Recognition of a transcriptional regulator by an antibody Fv

The target is a transcriptional regulator, and the sequence used here may represent a single domain of it.

Target sequence: MIPTIRIIPRDVVAEKLAIAPAVLIRYEDRGLVHAVREGDVEGYSPTEVRRIWTILSFQRDLGINLAGVETILKLRDQMAQVHRRLDSFTRELRDLIERDSGSDFDSGSDVETDA

Starting Fv, heavy-chain and light-chain variable domains: VH: QVQLVQSGAEVKKPGSSVKVSCKASGGWSGIVAISWVRQAPGQGLEWMGWIIDILDATNYAQKFQGRVIITADESSNTAYMELNSLKSEDTAVYYCAKGEAYPGGINDFEFGFPIEIWGQGTMVTVSS VL: DIVLTQTPLSLPVSLGDQASISCRSSQSVVFSDGDTYLHWYLQKPGQSPKLLIYKVSNRASGVPDRFSGSGSGTDFTLKISRVEAEDLGVYFCSQLSRSNRITFGAGTKLELK

This is the structural model for those sequences.
Amino acid sequence: MIPTIRIIPRDVVAEKLAIAPAVLIRYEDRGLVHAVREGDVEGYSPTEVRRIWTILSFQRDLGINLAGVETILKLRDQMAQVHRRLDSFTRELRDLIERDSGSDFDSGSDVETDA
Amino acid sequence: QVQLVQSGAEVKKPGSSVKVSCKASGGWSGIVAISWVRQAPGQGLEWMGWIIDILDATNYAQKFQGRVIITADESSNTAYMELNSLKSEDTAVYYCAKGEAYPGGINDFEFGFPIEIWGQGTMVTVSS
Amino acid sequence: DIVLTQTPLSLPVSLGDQASISCRSSQSVVFSDGDTYLHWYLQKPGQSPKLLIYKVSNRASGVPDRFSGSGSGTDFTLKISRVEAEDLGVYFCSQLSRSNRITFGAGTKLELK
């Protein structure tokens, strides 16, 4: 039926970023970004546009070649996974602590925490 | 040379809504943030929110959360600010303003931008 | 939200004087990239604000070199080496926070004695 994904055409993205469309095709071929198609339009979601924008910033502003950018993005993705695992562990630990403590206070006691 | 041209002055009654437009002559180049800032008579500048349309990103000042809607139409190079449930203290000049956005860093999705170019302002008067 | 406190609120000067305007933030405005998103604007009577200085010390295009910005941490200063008639108006500092929220100082009115 009606798609829910907003797509910005590839040529529009290339124009906005002042790059040749071939640059975007190279990023796609390297698996750095993923184009989507809806009807006759092929382009990128806003999330992918942000990723392209970040890649260009690394190349233009920091002088990092594309291989270096690939490595940085891979490391960033790995760091995000580590953070998600730590957050999950922290929640599990908090739930465990609160389960031990919360039962003492969850009874509806008239004893209040400090005000 | 990009200029921001805003819609004309409006007089509104309390409880109504206003929608101010902001059109960029010559279009939007690059990744830009459009901010809305208001100035009550004799007062300072008060930020209301910004949009980076191509990124589906908006941010609103907490004071206006739930009352303000900022949108953009890339095909017409126009941004809009709608303020609902108007009160007399909403009487102000409303500015749109444009700045080029940059990524905040490698592990950070924060955006850095100055506000570079301002529209002429739109006077909105809310009176009984 | 970050509060920007400008001093003075009114700065009477004679033409040719040096002027100095202070902006103090309630907390650090340094981003994770090491940059400081602290900006200065001039609003002349009856006009929209115009960007003078961005990221503490960078002059915007067309801004004369008599304008300079400095500062770090929470304390920032705008200086005008020799005030000219076209410099009169209200000066605002602004910041973009790490949560991408913008605030402005209350303004400093630069006016003739």

The site centres on a helical surface bearing target V49, R50, W53 and S57, together with nearby K16, L17, P46 and R76 and the loop residues R6 and I8. The starting Fv engages it through heavy-chain loops H1, H2 and H3 and framework residue E74, with no steady light-chain contact. Residues are numbered sequentially along each chain, not by an antibody convention.

All structures here are predictions, and every effect on binding is computed from them rather than measured. Each candidate is built on and compared with the reference, the best design up to that point.

1. Heavy-chain Y102G/N107T shortens two H3 residues, of which Y102 grazes target W53 and N107 grazes target R76. The candidate is expected to bind about as well as the starting design, which remains the reference. G102 still brushes W53, while T107 has no lasting contact. Neither original side chain appears to contribute much.

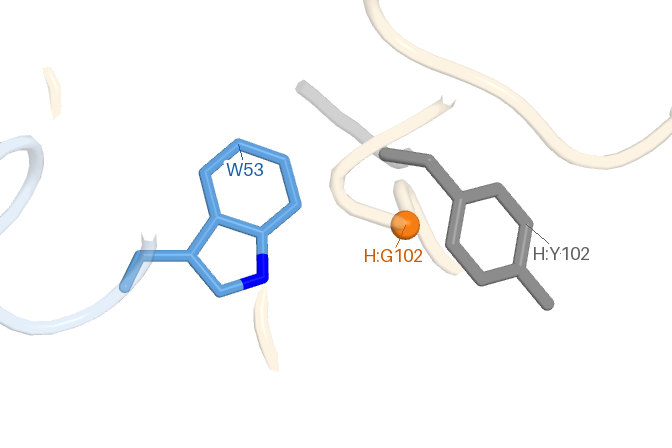
Heavy-chain Y102G beside target W53, with the old side chain in gray, the new one in orange and target residues in blue. Here and below, any dashes link polar atoms that lie close in one sampled model; the discussion ignores those that don't recur across predictions.

2. In heavy-chain I31A/N107L, the H1 isoleucine being replaced rests against target L17 and W53, and the asparagine lies at the edge of target R76. A weaker binder is expected, and the pair is dropped. No reliable pose emerges, so the new contacts cannot be read. Since position 107 has already accepted threonine, the likelier cause is alanine's inability to cover the nonpolar surface that isoleucine fills, although leucine may also contribute.

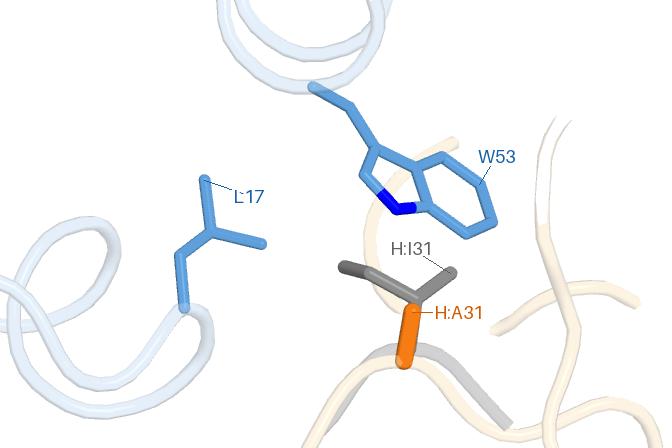
Heavy-chain I31A with target L17 and W53.

3. Heavy-chain D53E/Y102S lengthens the H2 acid, which forms a salt bridge and a backbone hydrogen bond with target R6, and removes the ring that skims target W53. This candidate is expected to be a stronger binder and becomes the reference. E53 keeps both interactions with R6, and S102 stays on the fringe of W53. The contacts neither explain the gain nor assign it to one replacement.

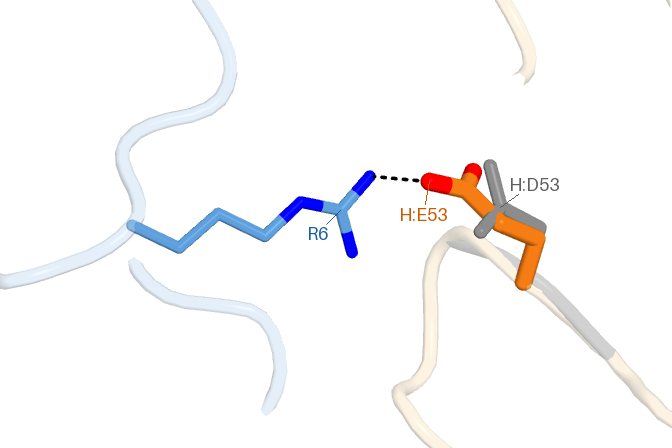
Heavy-chain D53E with target R6.

4. Heavy-chain F109Y/F111D alters two H3 phenylalanines. In the reference, F109 only brushes target R50, whereas F111 lies against both R50 and W53. Predicted binding is essentially unchanged, and the reference stands. Y109 remains peripheral, while D111 forms a salt bridge with R50 and still meets W53. The charge pair may roughly repay the loss of aromatic surface and the cost of stripping water from a carboxylate.

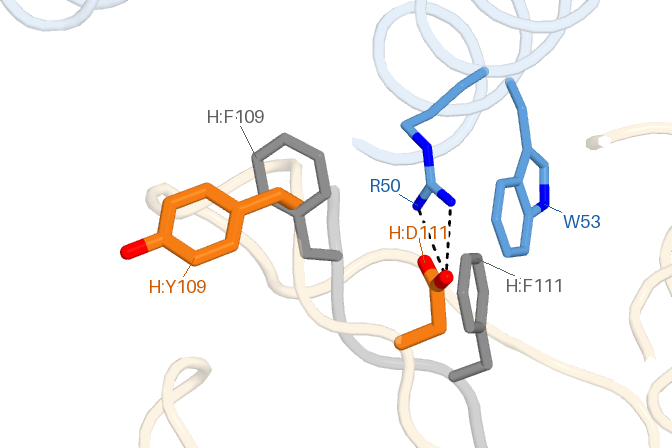
Heavy-chain F111D and F109Y with target R50 and W53.

5. Heavy-chain I31L/P103Y/F111V changes three residues around target W53. I31 also contacts target L17, P103 target S57, and F111 target R50. The result is expected to be a weaker binder and is set aside. L31 preserves the isoleucine's contacts, but Y103 only skims W53 and S57, V111 no longer reaches R50, and heavy-chain D56 loses its salt bridge with target R6. A looser fit along the helix is a plausible cause, though the replacements cannot be judged separately.

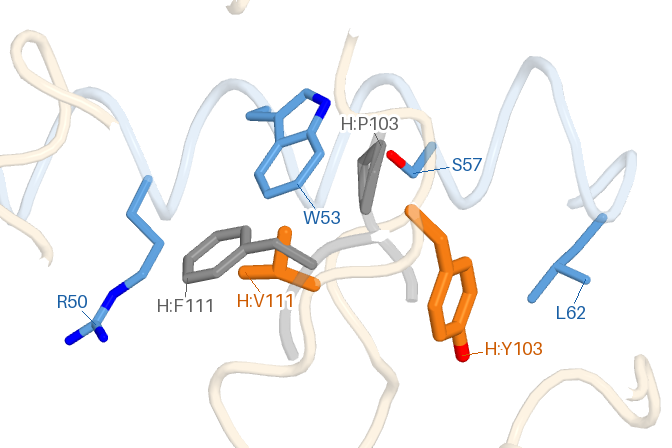
Heavy-chain P103Y and F111V with target R50, W53, S57 and L62.

6. Heavy-chain E53D/G105W restores the shorter acid opposite target R6 and places an indole where an H3 glycine just reaches target S57. The models point to a stronger binder, and it takes over as the reference. D53 holds R6 as before. W105 hydrogen-bonds to S57, lies against target F58 and L62, and makes a backbone hydrogen bond with target R76, while heavy-chain D108 gains contact with target R50. Tryptophan probably accounts for the improvement, since it covers a nonpolar patch beyond glycine's reach and also satisfies a polar neighbour, but it is not tested alone.

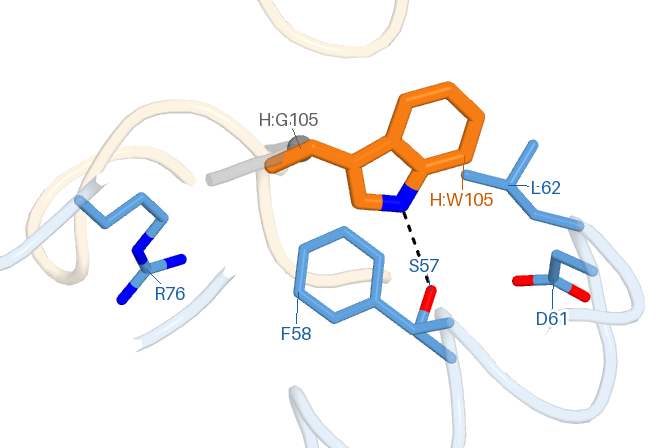
Heavy-chain G105W with target S57, F58, D61, L62 and R76, the old binder superimposed on the new pose.

7. Heavy-chain G30M/D53S/I54N involves both H1 and H2. G30 shares a backbone-to-backbone hydrogen bond with target K16, D53 pairs with target R6, and I54 nestles among target I8, K16 and V49. Expected to be a weaker binder, the candidate is discarded. M30 now contacts target I8, V13, K16, L17 and V49, N54 hydrogen-bonds to R6, and S53 disengages. Heavy-chain W28 and E74 lose their hold on K16, and heavy-chain I31 leaves L17. Methionine seems to take over the isoleucine's place, but its extensive packing apparently cannot repay the lost hydrogen bonds and salt bridges.

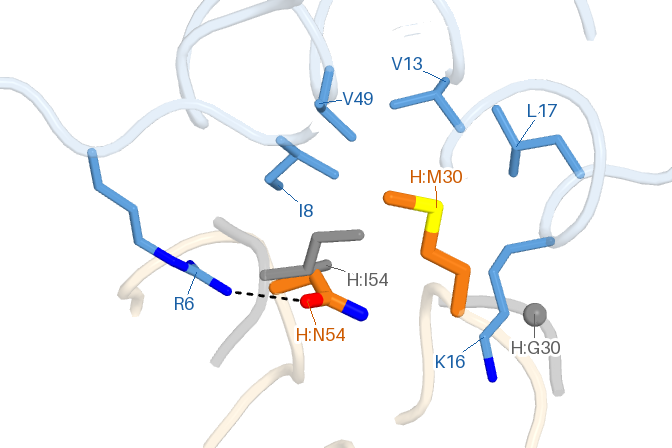
Heavy-chain I54N and G30M with target R6, I8, V13, K16, L17 and V49.

8. Heavy-chain G30K/P103D/F109L replaces the glycine bonded to target K16, the proline now seated on target W53, T54 and S57, and the phenylalanine at the margin of target R50. A much weaker binder is expected, so the reference is retained. The complex cannot be modelled with confidence. Lysine beside K16 could bring repulsion and crowding, and aspartate would exchange proline's rigid, nonpolar ring for a charge, but both explanations are conjecture.

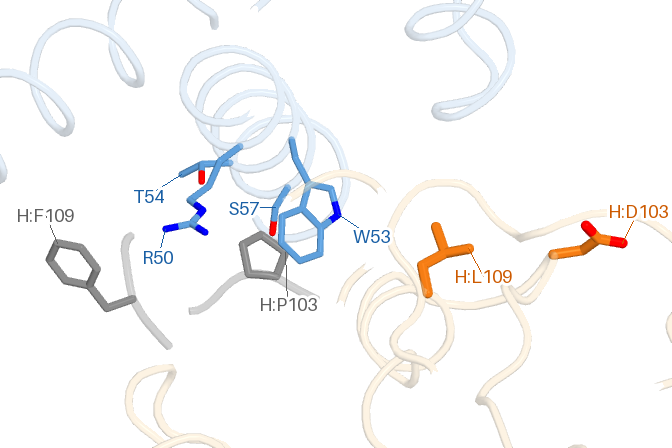
Heavy-chain P103D and F109L with target R50, W53, T54 and S57, the candidate superimposed on the reference pose.

9. Heavy-chain G30Q/W105E removes the glycine that bonds to the backbone of target K16 and the tryptophan that engages target S57, F58, L62 and R76. This pair is expected to make a far weaker binder and goes no further. Q30 merely grazes K16, and E105 finds no stable partner. Glutamate is poorly suited to a nonpolar patch and may be repelled by nearby target D61. Like methionine, glutamine at position 30 lacks the backbone bond, suggesting that the close approach to K16 depends on glycine.

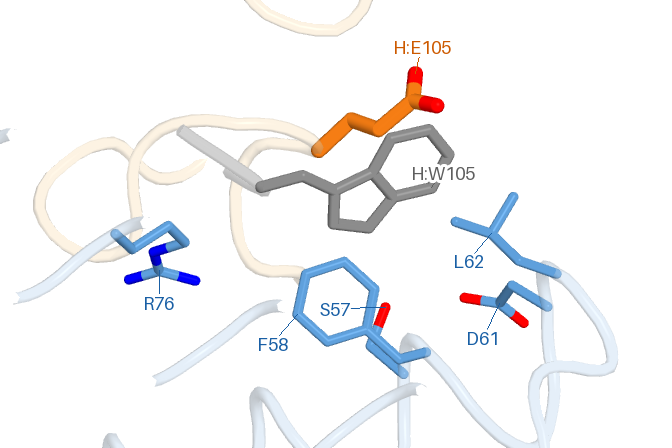
Heavy-chain W105E with target S57, F58, D61, L62 and R76.

10. Heavy-chain A101V/F111Y enlarges two H3 residues that rest on target W53, with F111 also lying against target R50. The prediction is for a weaker binder, leaving the reference in place. Both new residues still contact W53, and Y111 hydrogen-bonds to R50, but heavy-chain W105 loses its hydrogen bond with target S57. The added bulk may nudge H3 out of position, so that a bond gained in one place costs a bond in another.

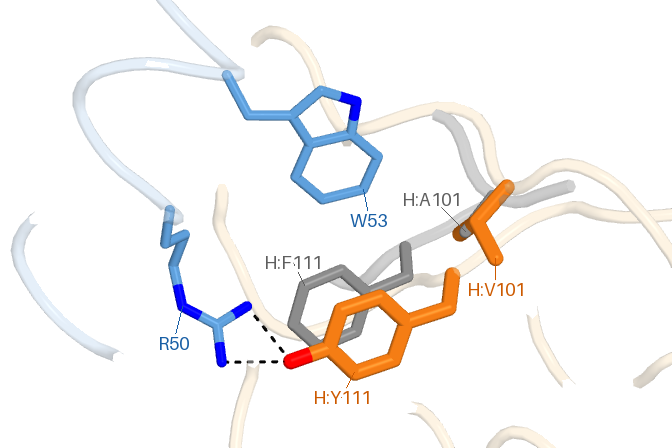
Heavy-chain F111Y and A101V with target R50 and W53.

11. Heavy-chain T58E/F111L/P114I combines a replacement at the phenylalanine contacting target R50 and W53 with two at residues that have no steady contact, T58 in H2 and P114 in H3. The candidate is expected to be a stronger binder, and all three are carried forward. L111 keeps both contacts, while E58 and I114 remain unengaged. Heavy-chain W105 now also meets target D61, although heavy-chain D108 gives up its packing against R50 and a salt bridge with target R76. Leucine, longer than valine and smaller than the aromatics, may let H3 settle better, but indirect effects from the other two replacements are equally possible.

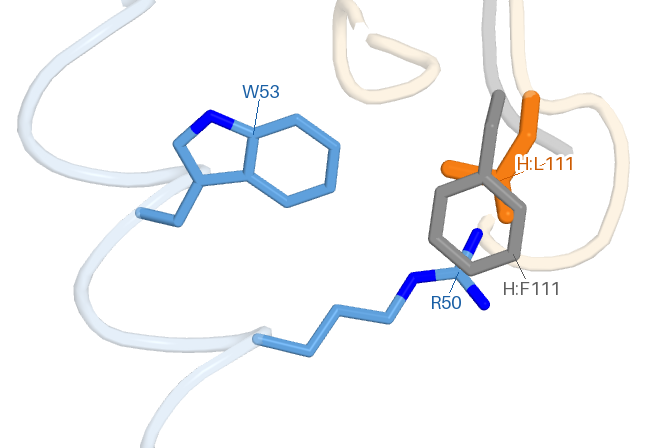
Heavy-chain F111L with target R50 and W53.

12. Heavy-chain P103R/G104K puts long, basic side chains in place of the proline on target W53, T54 and S57 and the glycine whose backbone bonds to target R76. The models indicate a much weaker binder, and neither replacement is kept. R103 retains the proline's contacts and adds a hydrogen bond to T54, and heavy-chain D108 regains its salt bridge with R76. However, K104 is disengaged, and heavy-chain W105 loses its hydrogen bonds to S57 and R76 and its contact with target D61. The proline and glycine probably shape the turn that presents the tryptophan, and positive charge near R76 may add to the penalty.

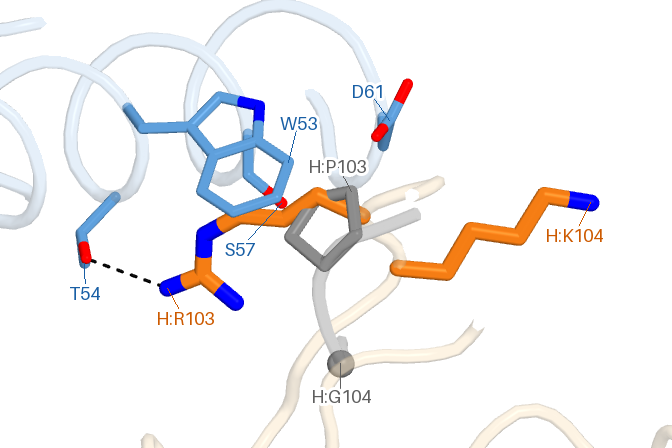
Heavy-chain P103R and G104K with target W53, T54, S57 and D61, the old binder superimposed on the new pose.

13. Heavy-chain W28F/F109Q changes an H1 residue with a backbone hydrogen bond to target K16 and an H3 residue in slight contact with target R50. The candidate is expected to be a comparable binder and does not displace the reference. F28 preserves the bond, and Q109 still brushes R50. Such tolerance is consistent with a main-chain interaction at position 28 and a marginal role for position 109.

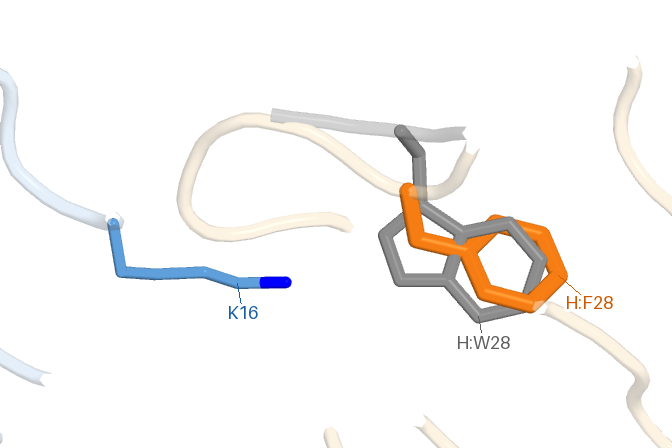
Heavy-chain W28F with target K16.

14. Heavy-chain L55N/S102D replaces the H2 leucine that lies among target V49, R50 and W53, together with the serine that skirts W53. The outcome is expected to be a far weaker binder, and the reference holds. No dependable pose is obtained. Position 102 has accommodated tyrosine, glycine and serine, so suspicion falls mainly on putting a polar amide in the leucine's largely nonpolar seat. A penalty from the new charge cannot be excluded.

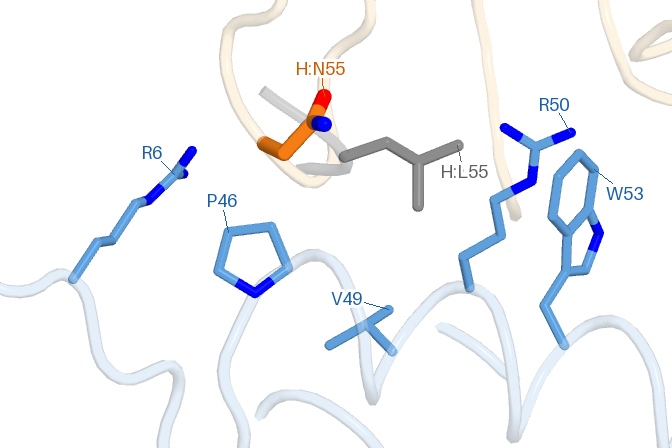
Heavy-chain L55N with target R6, P46, V49, R50 and W53, the candidate superimposed on the reference pose.

15. Heavy-chain S102Y/W105G returns two positions to their starting residues. S102 lightly touches target W53, while W105 engages target S57, F58, D61, L62 and R76. With these reversions the Fv is expected to be a weaker binder, and they are not adopted. Y102 remains marginal and G105 makes no lasting contact, although heavy-chain D108 again pairs with R76. Read alongside candidates 6 and 9, this supports the inference that the indole is valuable and that the salt bridge is no substitute for it.

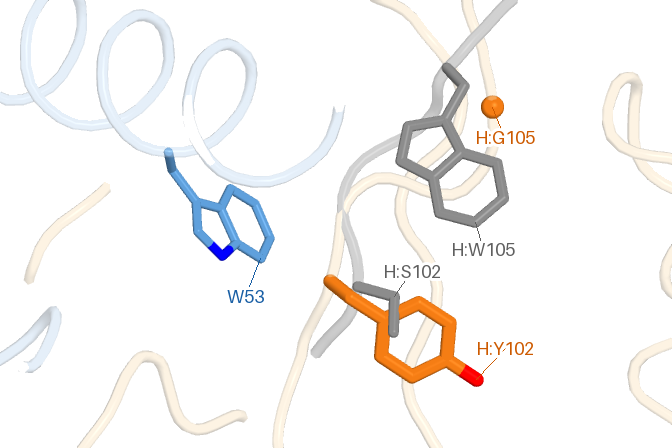
Heavy-chain W105G and S102Y with target W53, the old binder superimposed on the new pose.

16. Heavy-chain I54Q/E110W replaces the isoleucine set among target I8, K16 and V49 and an H3 glutamate with no steady contact. A much weaker binder is expected, and the reference is kept. Q54 touches only K16, and W110 does not engage the target. Heavy-chain D56 gains packing against target R6, but the backbone hydrogen bonds from heavy-chain W28 and G30 to K16, and from heavy-chain D53 to R6, disappear. As with asparagine in candidate 7, an amide at position 54 abandons I8 and V49, which suggests that isoleucine anchors H1 and H2 for their polar interactions.

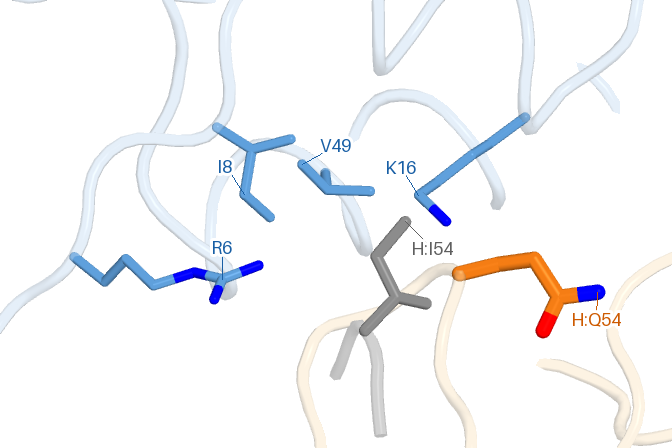
Heavy-chain I54Q with target R6, I8, K16 and V49.

The best design overall is candidate 11, which differs from the start by heavy-chain T58E/Y102S/G105W/F111L/P114I. Its interface is modelled with confidence, and it is expected to be a far stronger binder than the starting Fv.

Final Fv: VH: QVQLVQSGAEVKKPGSSVKVSCKASGGWSGIVAISWVRQAPGQGLEWMGWIIDILDAENYAQKFQGRVIITADESSNTAYMELNSLKSEDTAVYYCAKGEASPGWINDFELGFIIEIWGQGTMVTVSS VL: DIVLTQTPLSLPVSLGDQASISCRSSQSVVFSDGDTYLHWYLQKPGQSPKLLIYKVSNRASGVPDRFSGSGSGTDFTLKISRVEAEDLGVYFCSQLSRSNRITFGAGTKLELK

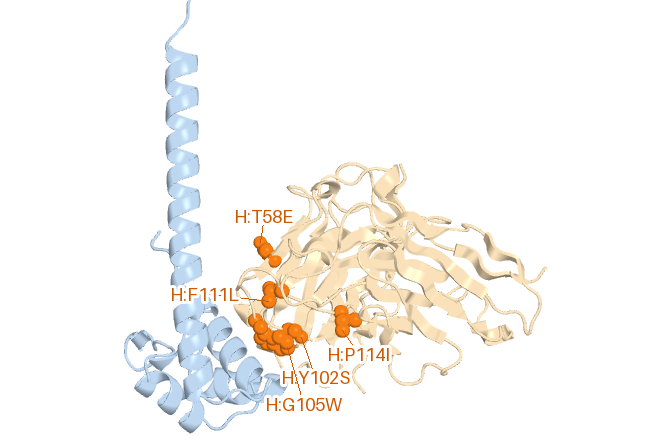
The whole final complex, with the target in pale blue, the binder in pale orange and the side chains that differ from the start as orange spheres.

For this target, the predictions favor a nonpolar core with well-placed polar partners around it, although these preferences are inferred from replacements made in groups. The core consists of heavy-chain I31 against target L17 and W53, heavy-chain I54 against target I8 and V49, and heavy-chain L55 against target V49, R50 and W53. In H3, the models prefer a small residue at 101, proline and glycine at 103 and 104, and tryptophan at 105 to cover target F58 and L62 while bonding to S57 and R76. Leucine suits heavy-chain position 111, and positions 28 and 109 allow some latitude.

Around the core, the favored designs keep acids at heavy-chain 53 and 56 for target R6, heavy-chain E74 for target K16, and glycine at heavy-chain 30 for the backbone bond to K16. The predictions argue against shrinking the aliphatic anchors or making them polar, placing charges at heavy-chain 103 to 105, and adding contacts that disturb the existing hydrogen bonds.